The target is the Holliday junction branch migration complex subunit RuvA from a candidate division WOR-3 bacterium, possibly a single domain of it.

Target sequence: MIEKLKGKILEKKPDSIILDYNNLGLKIFISLNTACRIGNVGSECELYTYLHLQKDEISLYGFYDEEERRFFILLTEISGVGPKGAINILSYFTPEEVREIIINKKAENLKKVPGIGPKKAEAIIFHLKDVFTEKKEYQQKRNELYENALKALMNLGLTKKEAETKLRKVKIENQSLEEIVKQALKE

Starting minibinder: SLQALIDKLKKMIKEALKNGDLEQAEQFLLMMLAFVASGKISKKEVKEVVKFLKKFEKEWDEAKAAASQ

Structure prediction before any mutation:
Amino acid sequence: MIEKLKGKILEKKPDSIILDYNNLGLKIFISLNTACRIGNVGSECELYTYLHLQKDEISLYGFYDEEERRFFILLTEISGVGPKGAINILSYFTPEEVREIIINKKAENLKKVPGIGPKKAEAIIFHLKDVFTEKKEYQQKRNELYENALKALMNLGLTKKEAETKLRKVKIENQSLEEIVKQALKE
Amino acid sequence: SLQALIDKLKKMIKEALKNGDLEQAEQFLLMMLAFVASGKISKKEVKEVVKFLKKFEKEWDEAKAAASQ
């Protein structure tokens, strides 16, 4: 319904903003990750939005990108999680980190999130494993990033074996190509 | 009254959608959301707005699809 909103930040709290959109003060709930990525009061921002409708509650949620919004929606559909739980998870983890946690069944990581106990952590993993039609796509993107880093190191003069050895010690997940190459050269 | 304002906004949203004016329908929707967020309406009125918006969401998706051809 409402896909994106662009406007001036009138108020900013850790979990929400008031956005001035065409002279309408709109309260938008956000994750901590989104809060860290937008500017301060008086600056412009653009958020992907989701209108959450419950029986007796209307809430507008805002996200830095479409992937964060997608993960929010997926998480809210899980029994016992809801919007507050979903925001808490996305405040502790990026969408990519959540995907890694689900694929690798790292329930202990989810339990670090306030309000996420053992039962909720297992339910999140169970439900999202079935939804992740992109498991192959995640692995393909990871493999592609590794190959590009390997090529970059070889272009800088390393042999394939030298580059592979250096990359073995570098965590690829949630990093740019530049960060991966930089960390690999530190070794 | 607050109910009269809600009813007026519902009517304006429906008319804008019927005319294919998605931008105007969105503006009236945002006005309704700002009014709800003000905290001046009762829980009964919030439930009414939720019921309207759930029905409207289906009509919105249909209108958006038609506009895209």

All structures and effects on binding below are computed predictions, plausible but never measured.

Design 1 made three substitutions in the starting binder, Leu30→Phe, Phe56→Ile and Trp60→His, and scored below it. Leu30, on helix 2, had rested against the target's Ile2, Leu5 and Tyr21, while the two aromatic residues on helix 3 had covered the target's Met1. The variant could not be placed reliably on the target, and the loss could not be traced to any one change.

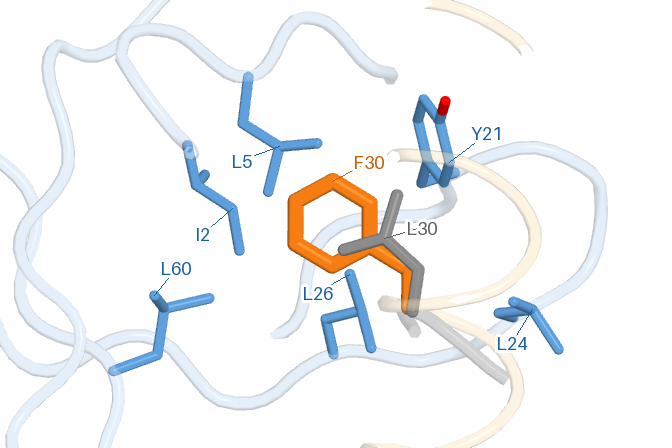
Leu30→Phe beside the target's Ile2, Leu5 and Tyr21, with the old side chain gray, the new one orange and target residues blue. Here and below, any dashes link polar atoms that lie close in one sampled model; a bond that most other predictions lack is treated as absent in the text.

Design 2 combined Glu26→Ser, Val50→Ser and Lys54→Tyr, and also scored below the parent, the best design so far. Val50 had lain against the target's Gln54, Lys55 and Ile58, Lys54 had touched its Leu53, and Glu26 had made little contact. No dependable binding mode emerged. A small, polar serine may have been a poor replacement for valine's hydrophobic surface.

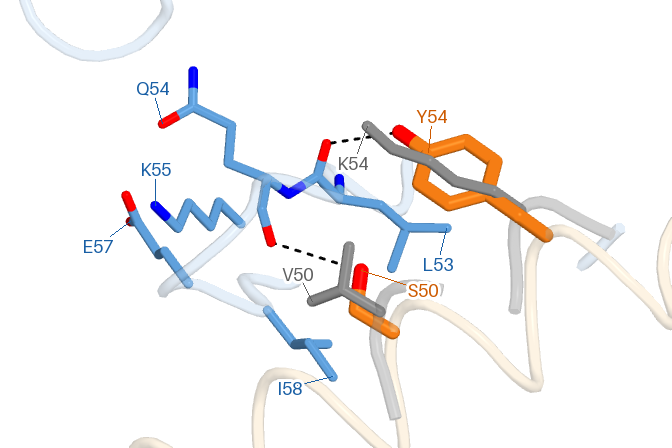
Val50→Ser and Lys54→Tyr near the target's Leu53, Gln54, Lys55 and Ile58.

In design 3, Leu29→Arg alone was computed to be strongly unfavorable. This helix 2 leucine had packed against the target's Met1 and Ile2, and with arginine the model no longer settled on a complex. Burying a charge among nonpolar side chains costs hydration, which probably explains the large drop.

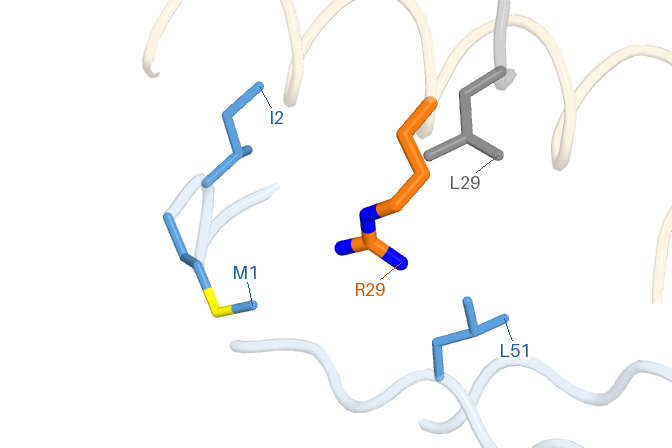
Leu29→Arg with the target's Met1, Ile2 and Leu51.

Glu26→Trp, the only substitution in design 4, scored below the parent. The glutamate had merely grazed the target's Met1, Ile2 and Tyr21, yet replacing it left the binder's placement uncertain. A lightly touching position does not necessarily offer room for a large ring.

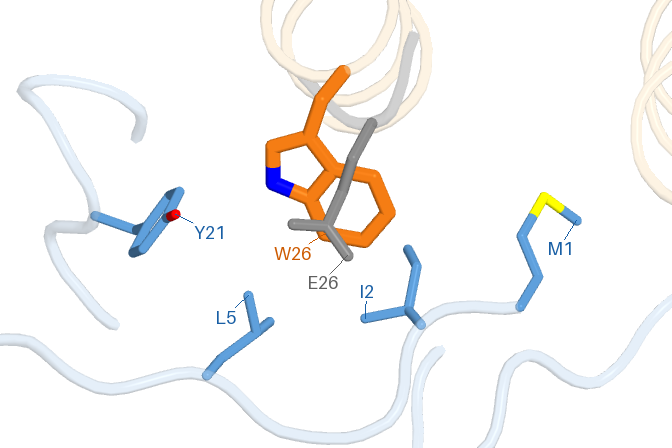
Glu26→Trp near the target's Met1, Ile2, Leu5 and Tyr21.

Design 5 carried Leu29→Ala, Leu30→Lys, Leu53→Met and Lys64→Leu, and scored far below the parent. The binder's Leu53 had met the target's own Leu53, and Lys64 had only brushed the target's Glu3. No reliable complex was predicted. Shrinking Leu29 while charging Leu30 seemed the likeliest cause, since together they had covered the hydrophobic patch around the target's Ile2.

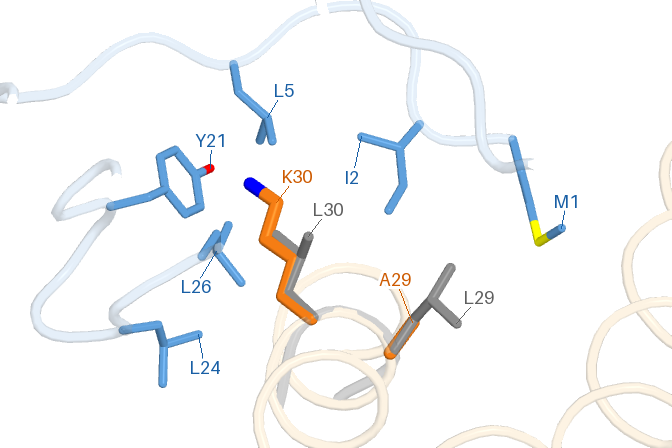
Leu29→Ala and Leu30→Lys, overlaid on the parent's pose, by the target's Met1, Ile2, Leu5 and Tyr21.

Val49→Arg, Phe56→Leu and Lys64→Ser made up design 6, which was computed to be highly unfavorable. Val49, on helix 3, had leaned on the target's Ile58, and Phe56 on its Met1. The variant's position was unresolved, but a charge facing isoleucine and a smaller cover for methionine could both have contributed.

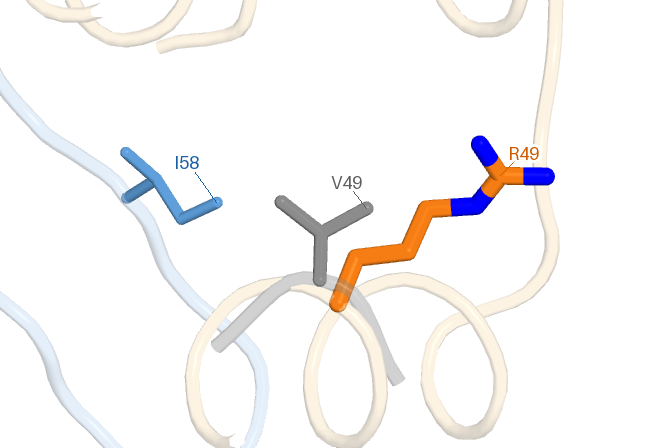
Val49→Arg, overlaid on the parent's pose, next to the target's Ile58.

With Trp60→Tyr, design 7 scored about level with the parent, which was retained. Tyrosine lay against the target's Met1 just as tryptophan had. Aromatic rings pair well with methionine, and a single ring apparently sufficed here.

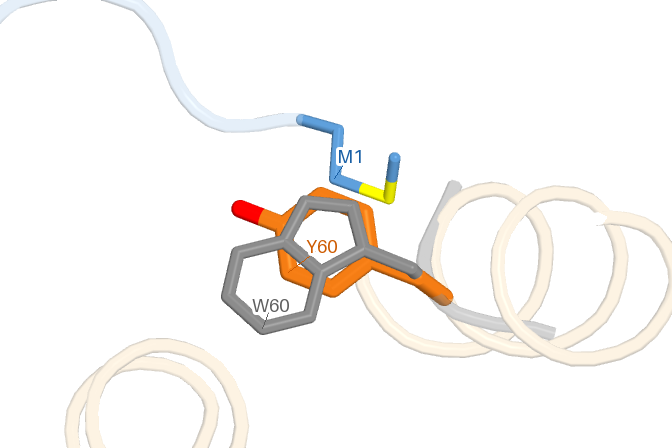
Trp60→Tyr beside the target's Met1.

Design 8 introduced Gln27→Arg, Lys54→Asn and Lys64→Glu, a set computed to be unfavorable. Gln27 had donated or accepted a hydrogen bond at the target's Tyr21, and Lys54 had reached the target's Leu53. Either interaction might have suffered, but the predicted arrangement was too uncertain to tell.

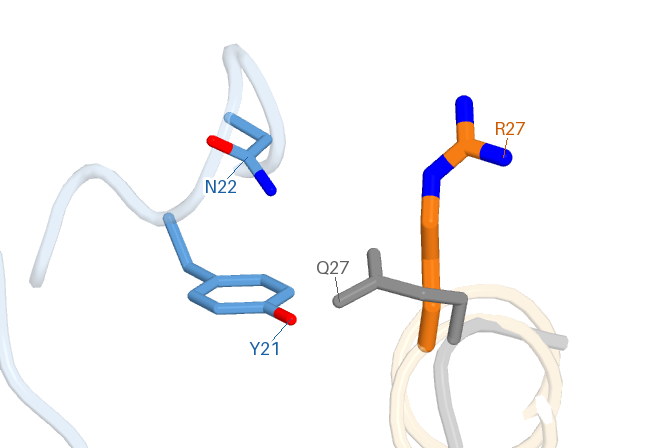
Gln27→Arg near the target's Tyr21 and Asn22.

Leu30→Arg, Glu57→Val and Trp60→Leu put design 9 far below the parent. Glu57 and Trp60 had both bordered the target's Met1, and the variant found no convincing fit. As in design 5, a positive charge at position 30 accompanied a large loss, consistent with a site that prefers nonpolar contact, though neither design isolated it.

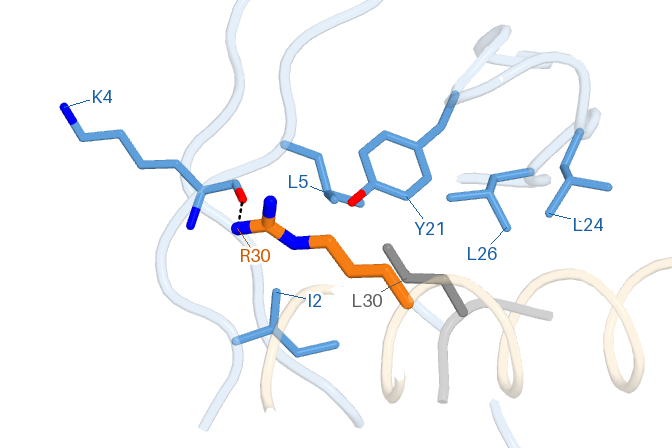
Leu30→Arg among the target's Ile2, Leu5, Tyr21, Leu24 and Leu26.

Design 10, with Leu33→Ile alone, scored above the parent and replaced it. On helix 2, leucine had contacted the target's Leu51; isoleucine kept that contact and also reached Ile58. Moving the branch point toward the backbone may have fitted the same hydrophobic bulk better to the target's strands. The binder's Lys47 also came against the target's Lys55, bringing like charges together.

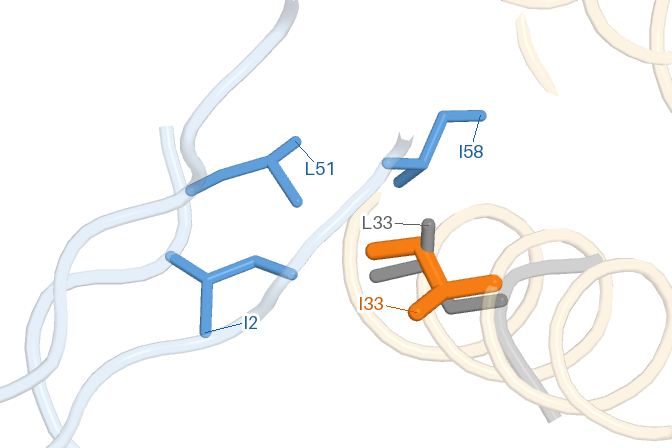
Leu33→Ile with the target's Ile2, Leu51 and Ile58.

Design 11 added Met31→Gln, Lys40→Arg, Ile41→Thr and Lys47→Arg. The combination was computed to be favorable, and all four were carried forward. Gln31 touched the target's Leu24 as methionine had, and loop positions 40 and 41 had no consistent target contact before or after. On helix 3, Lys47 had lain against the target's Lys55 and Asp56, whereas Arg47 formed a salt bridge with Asp56. Better charge pairing was a plausible, though unisolated, source of the gain.

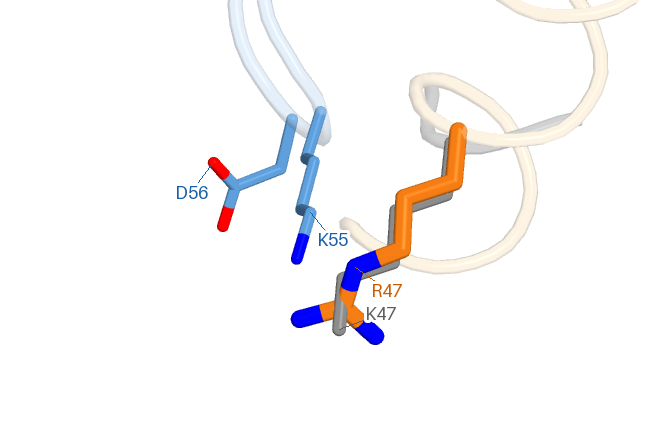
Lys47→Arg near the target's Lys55 and Asp56.

Glu26→Phe, Arg47→Glu and Glu57→Pro sent design 12 far below the parent. Its placement was unreliable, and each substitution was suspect. Glutamate at 47 would repel the target's Asp56 where arginine had paired with it. Proline could distort helix 3 beside the target's Met1, and phenylalanine again put a ring at position 26.

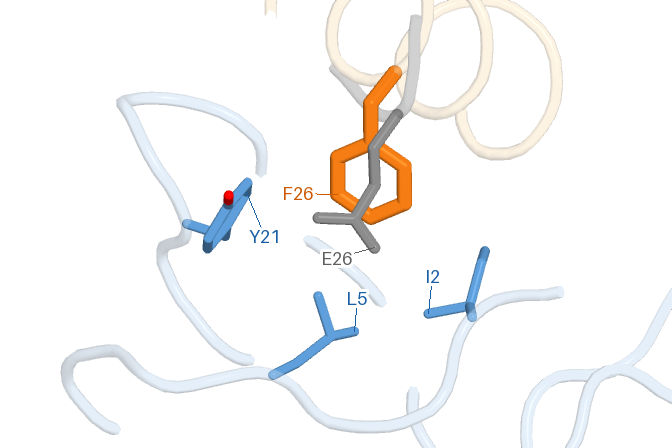
Glu26→Phe by the target's Ile2, Leu5 and Tyr21.

In design 13, Ala37→Gln scored above the parent and was kept. The short alanine on helix 2 had made no lasting contact. Glutamine extended to the target's Lys27, packing against it and hydrogen bonding to its backbone. Its length and amide group probably let it use a polar group on the strand that alanine could not reach.

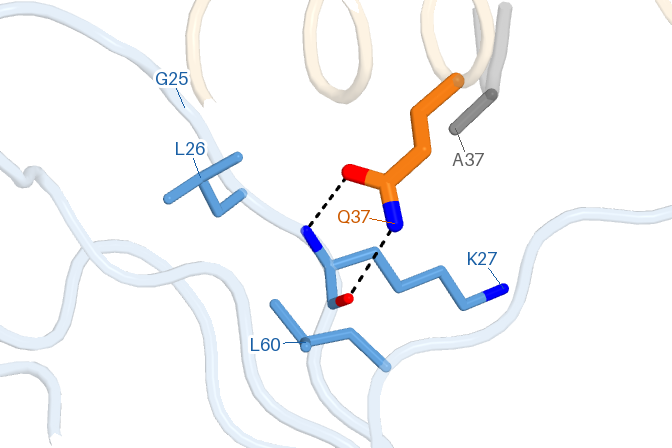
Ala37→Gln with the target's Gly25, Leu26, Lys27 and Leu60.

Design 14, containing Gln37→Asp, Leu53→Phe and Trp60→Met, was computed to be unfavorable. Asp37 kept the backbone hydrogen bond to the target's Lys27 but lost the packing. Phe53 touched the target's Leu51 as well as its Leu53, while the binder's Ile33 and Val36 both lost the target's Ile58, and Met60 drifted from the target's Met1. The larger ring may have gained local contact at its neighbors' expense.

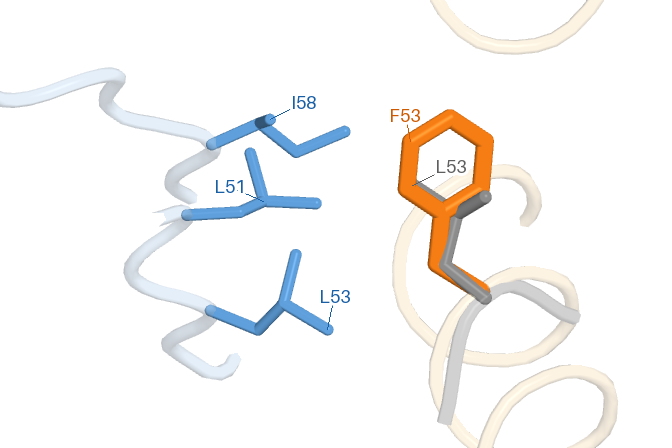
Leu53→Phe with the target's Leu51, Leu53 and Ile58.

Leu30→Val, Val36→Thr, Val46→Asn and Trp60→Met left design 15 below the parent. The shorter Val30 retained the target's Tyr21 and picked up Leu26, but gave up Ile2 and Leu5. Thr36 and Asn46 preserved their contacts with the target's Ile58 and Asp56, respectively. Met60 again failed to hold the target's Met1, so reduced hydrophobic coverage at positions 30 and 60 was a reasonable explanation.

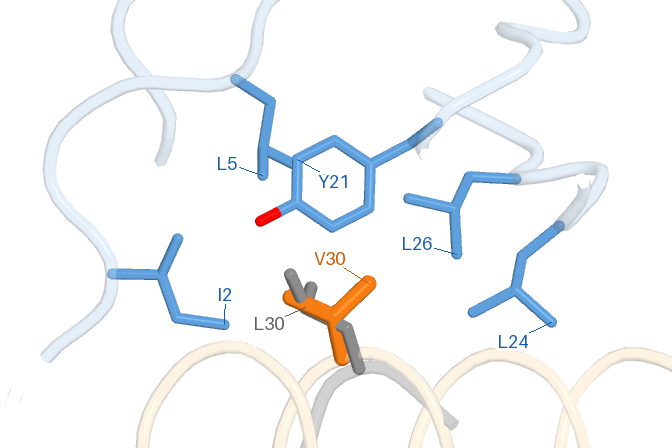
Leu30→Val among the target's Ile2, Leu5, Tyr21, Leu24 and Leu26.

Design 16 brought together Val46→Arg, Val49→Leu and Trp60→Phe, scored above the parent and succeeded it. Valine at 46 had simply rested against the target's Asp56; arginine added a salt bridge and a hydrogen bond to that residue's backbone. Leu49 stayed on the target's Ile58 and Phe60 on its Met1. The binder's Lys43 and Val50 gained contacts along the same face, although Ile33 lost the target's Ile58. Matching the aspartate with a positive charge probably helped, but the three substitutions were not separated.

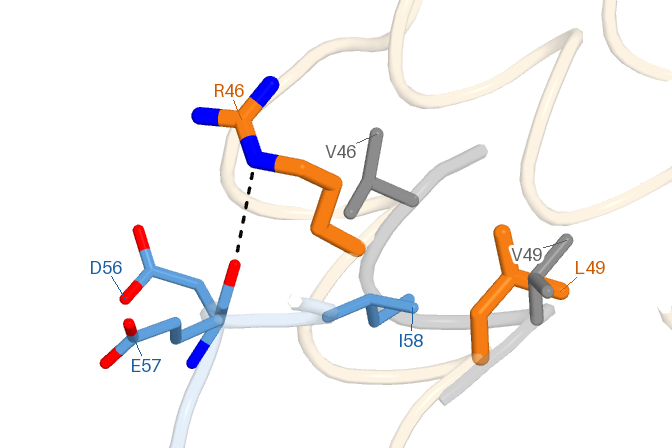
Val46→Arg and Val49→Leu by the target's Asp56, Glu57 and Ile58.

Design 17, with Ile33→His, Arg47→Tyr, Phe56→Ala and Phe60→Tyr, was computed to be strongly unfavorable. Ile33 had sat against the target's Leu51 and Leu60. Histidine left Leu51 for Ile58 and Ser59, and hydrogen bonded to the backbone of Leu60. Tyr47 moved from the target's Asp56 to Lys55. Tyr60 gained a backbone hydrogen bond with the target's Met1, but Ala56 no longer reached that residue, and Leu29 lost the target's Ile2. The new hydrogen bonds apparently could not repay the lost packing.

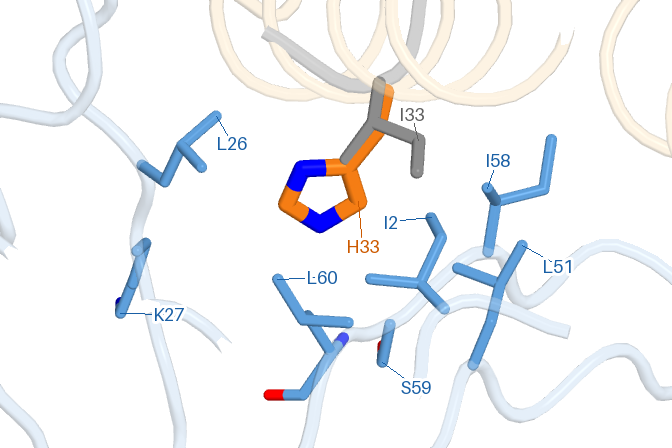
Ile33→His near the target's Leu51, Ile58, Ser59 and Leu60.

Leu30→Trp, Gln37→Phe and Lys43→Arg placed design 18 far below the parent. Trp30 kept leucine's partners and added the target's Leu26 and Leu60. Phe37 spread across the target's Leu26, Lys27 and Ile58 through Leu60, but sacrificed the backbone hydrogen bond. Arg43 formed a salt bridge with the target's Asp56 while Arg46 lost its own, and Leu29 slipped off the target's Met1. The broader contact did not explain so large a drop; crowding by the two rings was one possibility.

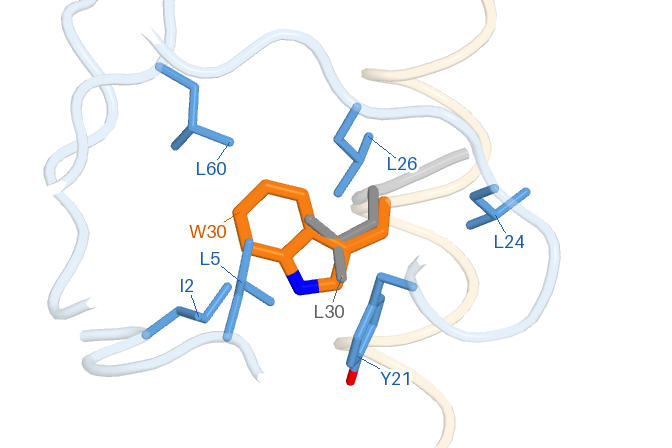
Leu30→Trp among the target's Ile2, Leu5, Tyr21, Leu26 and Leu60.

The best overall was design 16, which scored far above the start and had a confidently predicted interface. It carried Met31→Gln, Leu33→Ile, Ala37→Gln, Lys40→Arg, Ile41→Thr, Val46→Arg, Lys47→Arg, Val49→Leu and Trp60→Phe.

Final sequence: SLQALIDKLKKMIKEALKNGDLEQAEQFLLQMIAFVQSGRTSKKERRELVKFLKKFEKEFDEAKAAASQ

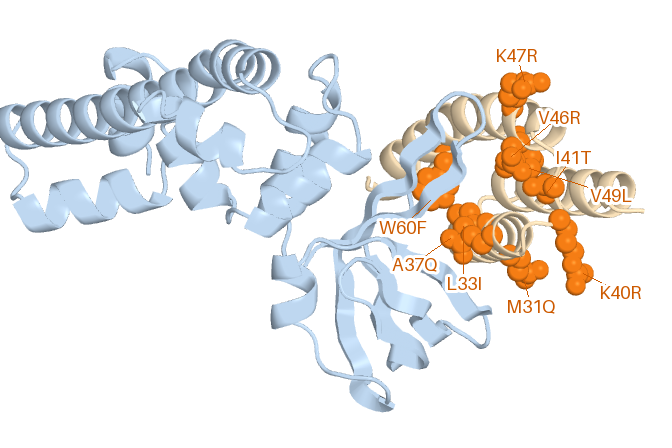
The final complex, with the target pale blue, the binder pale orange and side chains that differ from the start as orange spheres.

For this target, the predictions favored a core of medium-sized aliphatic side chains. On helix 2, Leu29 and Leu30 covered the target's Met1, Ile2, Leu5 and Tyr21, and Ile33 met its Leu51 and Leu60. Val36, Leu49, Val50 and the binder's Leu53 gathered around the target's Ile58. Aromatic residues at 56 and 60 covered the target's Met1, with some freedom in the choice of ring at 60.

Around that core, the predictions favored polar residues with specific partners: Gln37 for the backbone of the target's Lys27, Glu26 for the backbone of its Ile2, and positive side chains at 43, 46 and 47 near its Asp56. They argued most directly against arginine at 29 and tryptophan at 26. On the weaker evidence of combined substitutions, they also disfavored charges at 30 or 49, a larger or smaller residue at 30, a negative charge at 47, proline in helix 3, and removing the rings beside the target's Met1.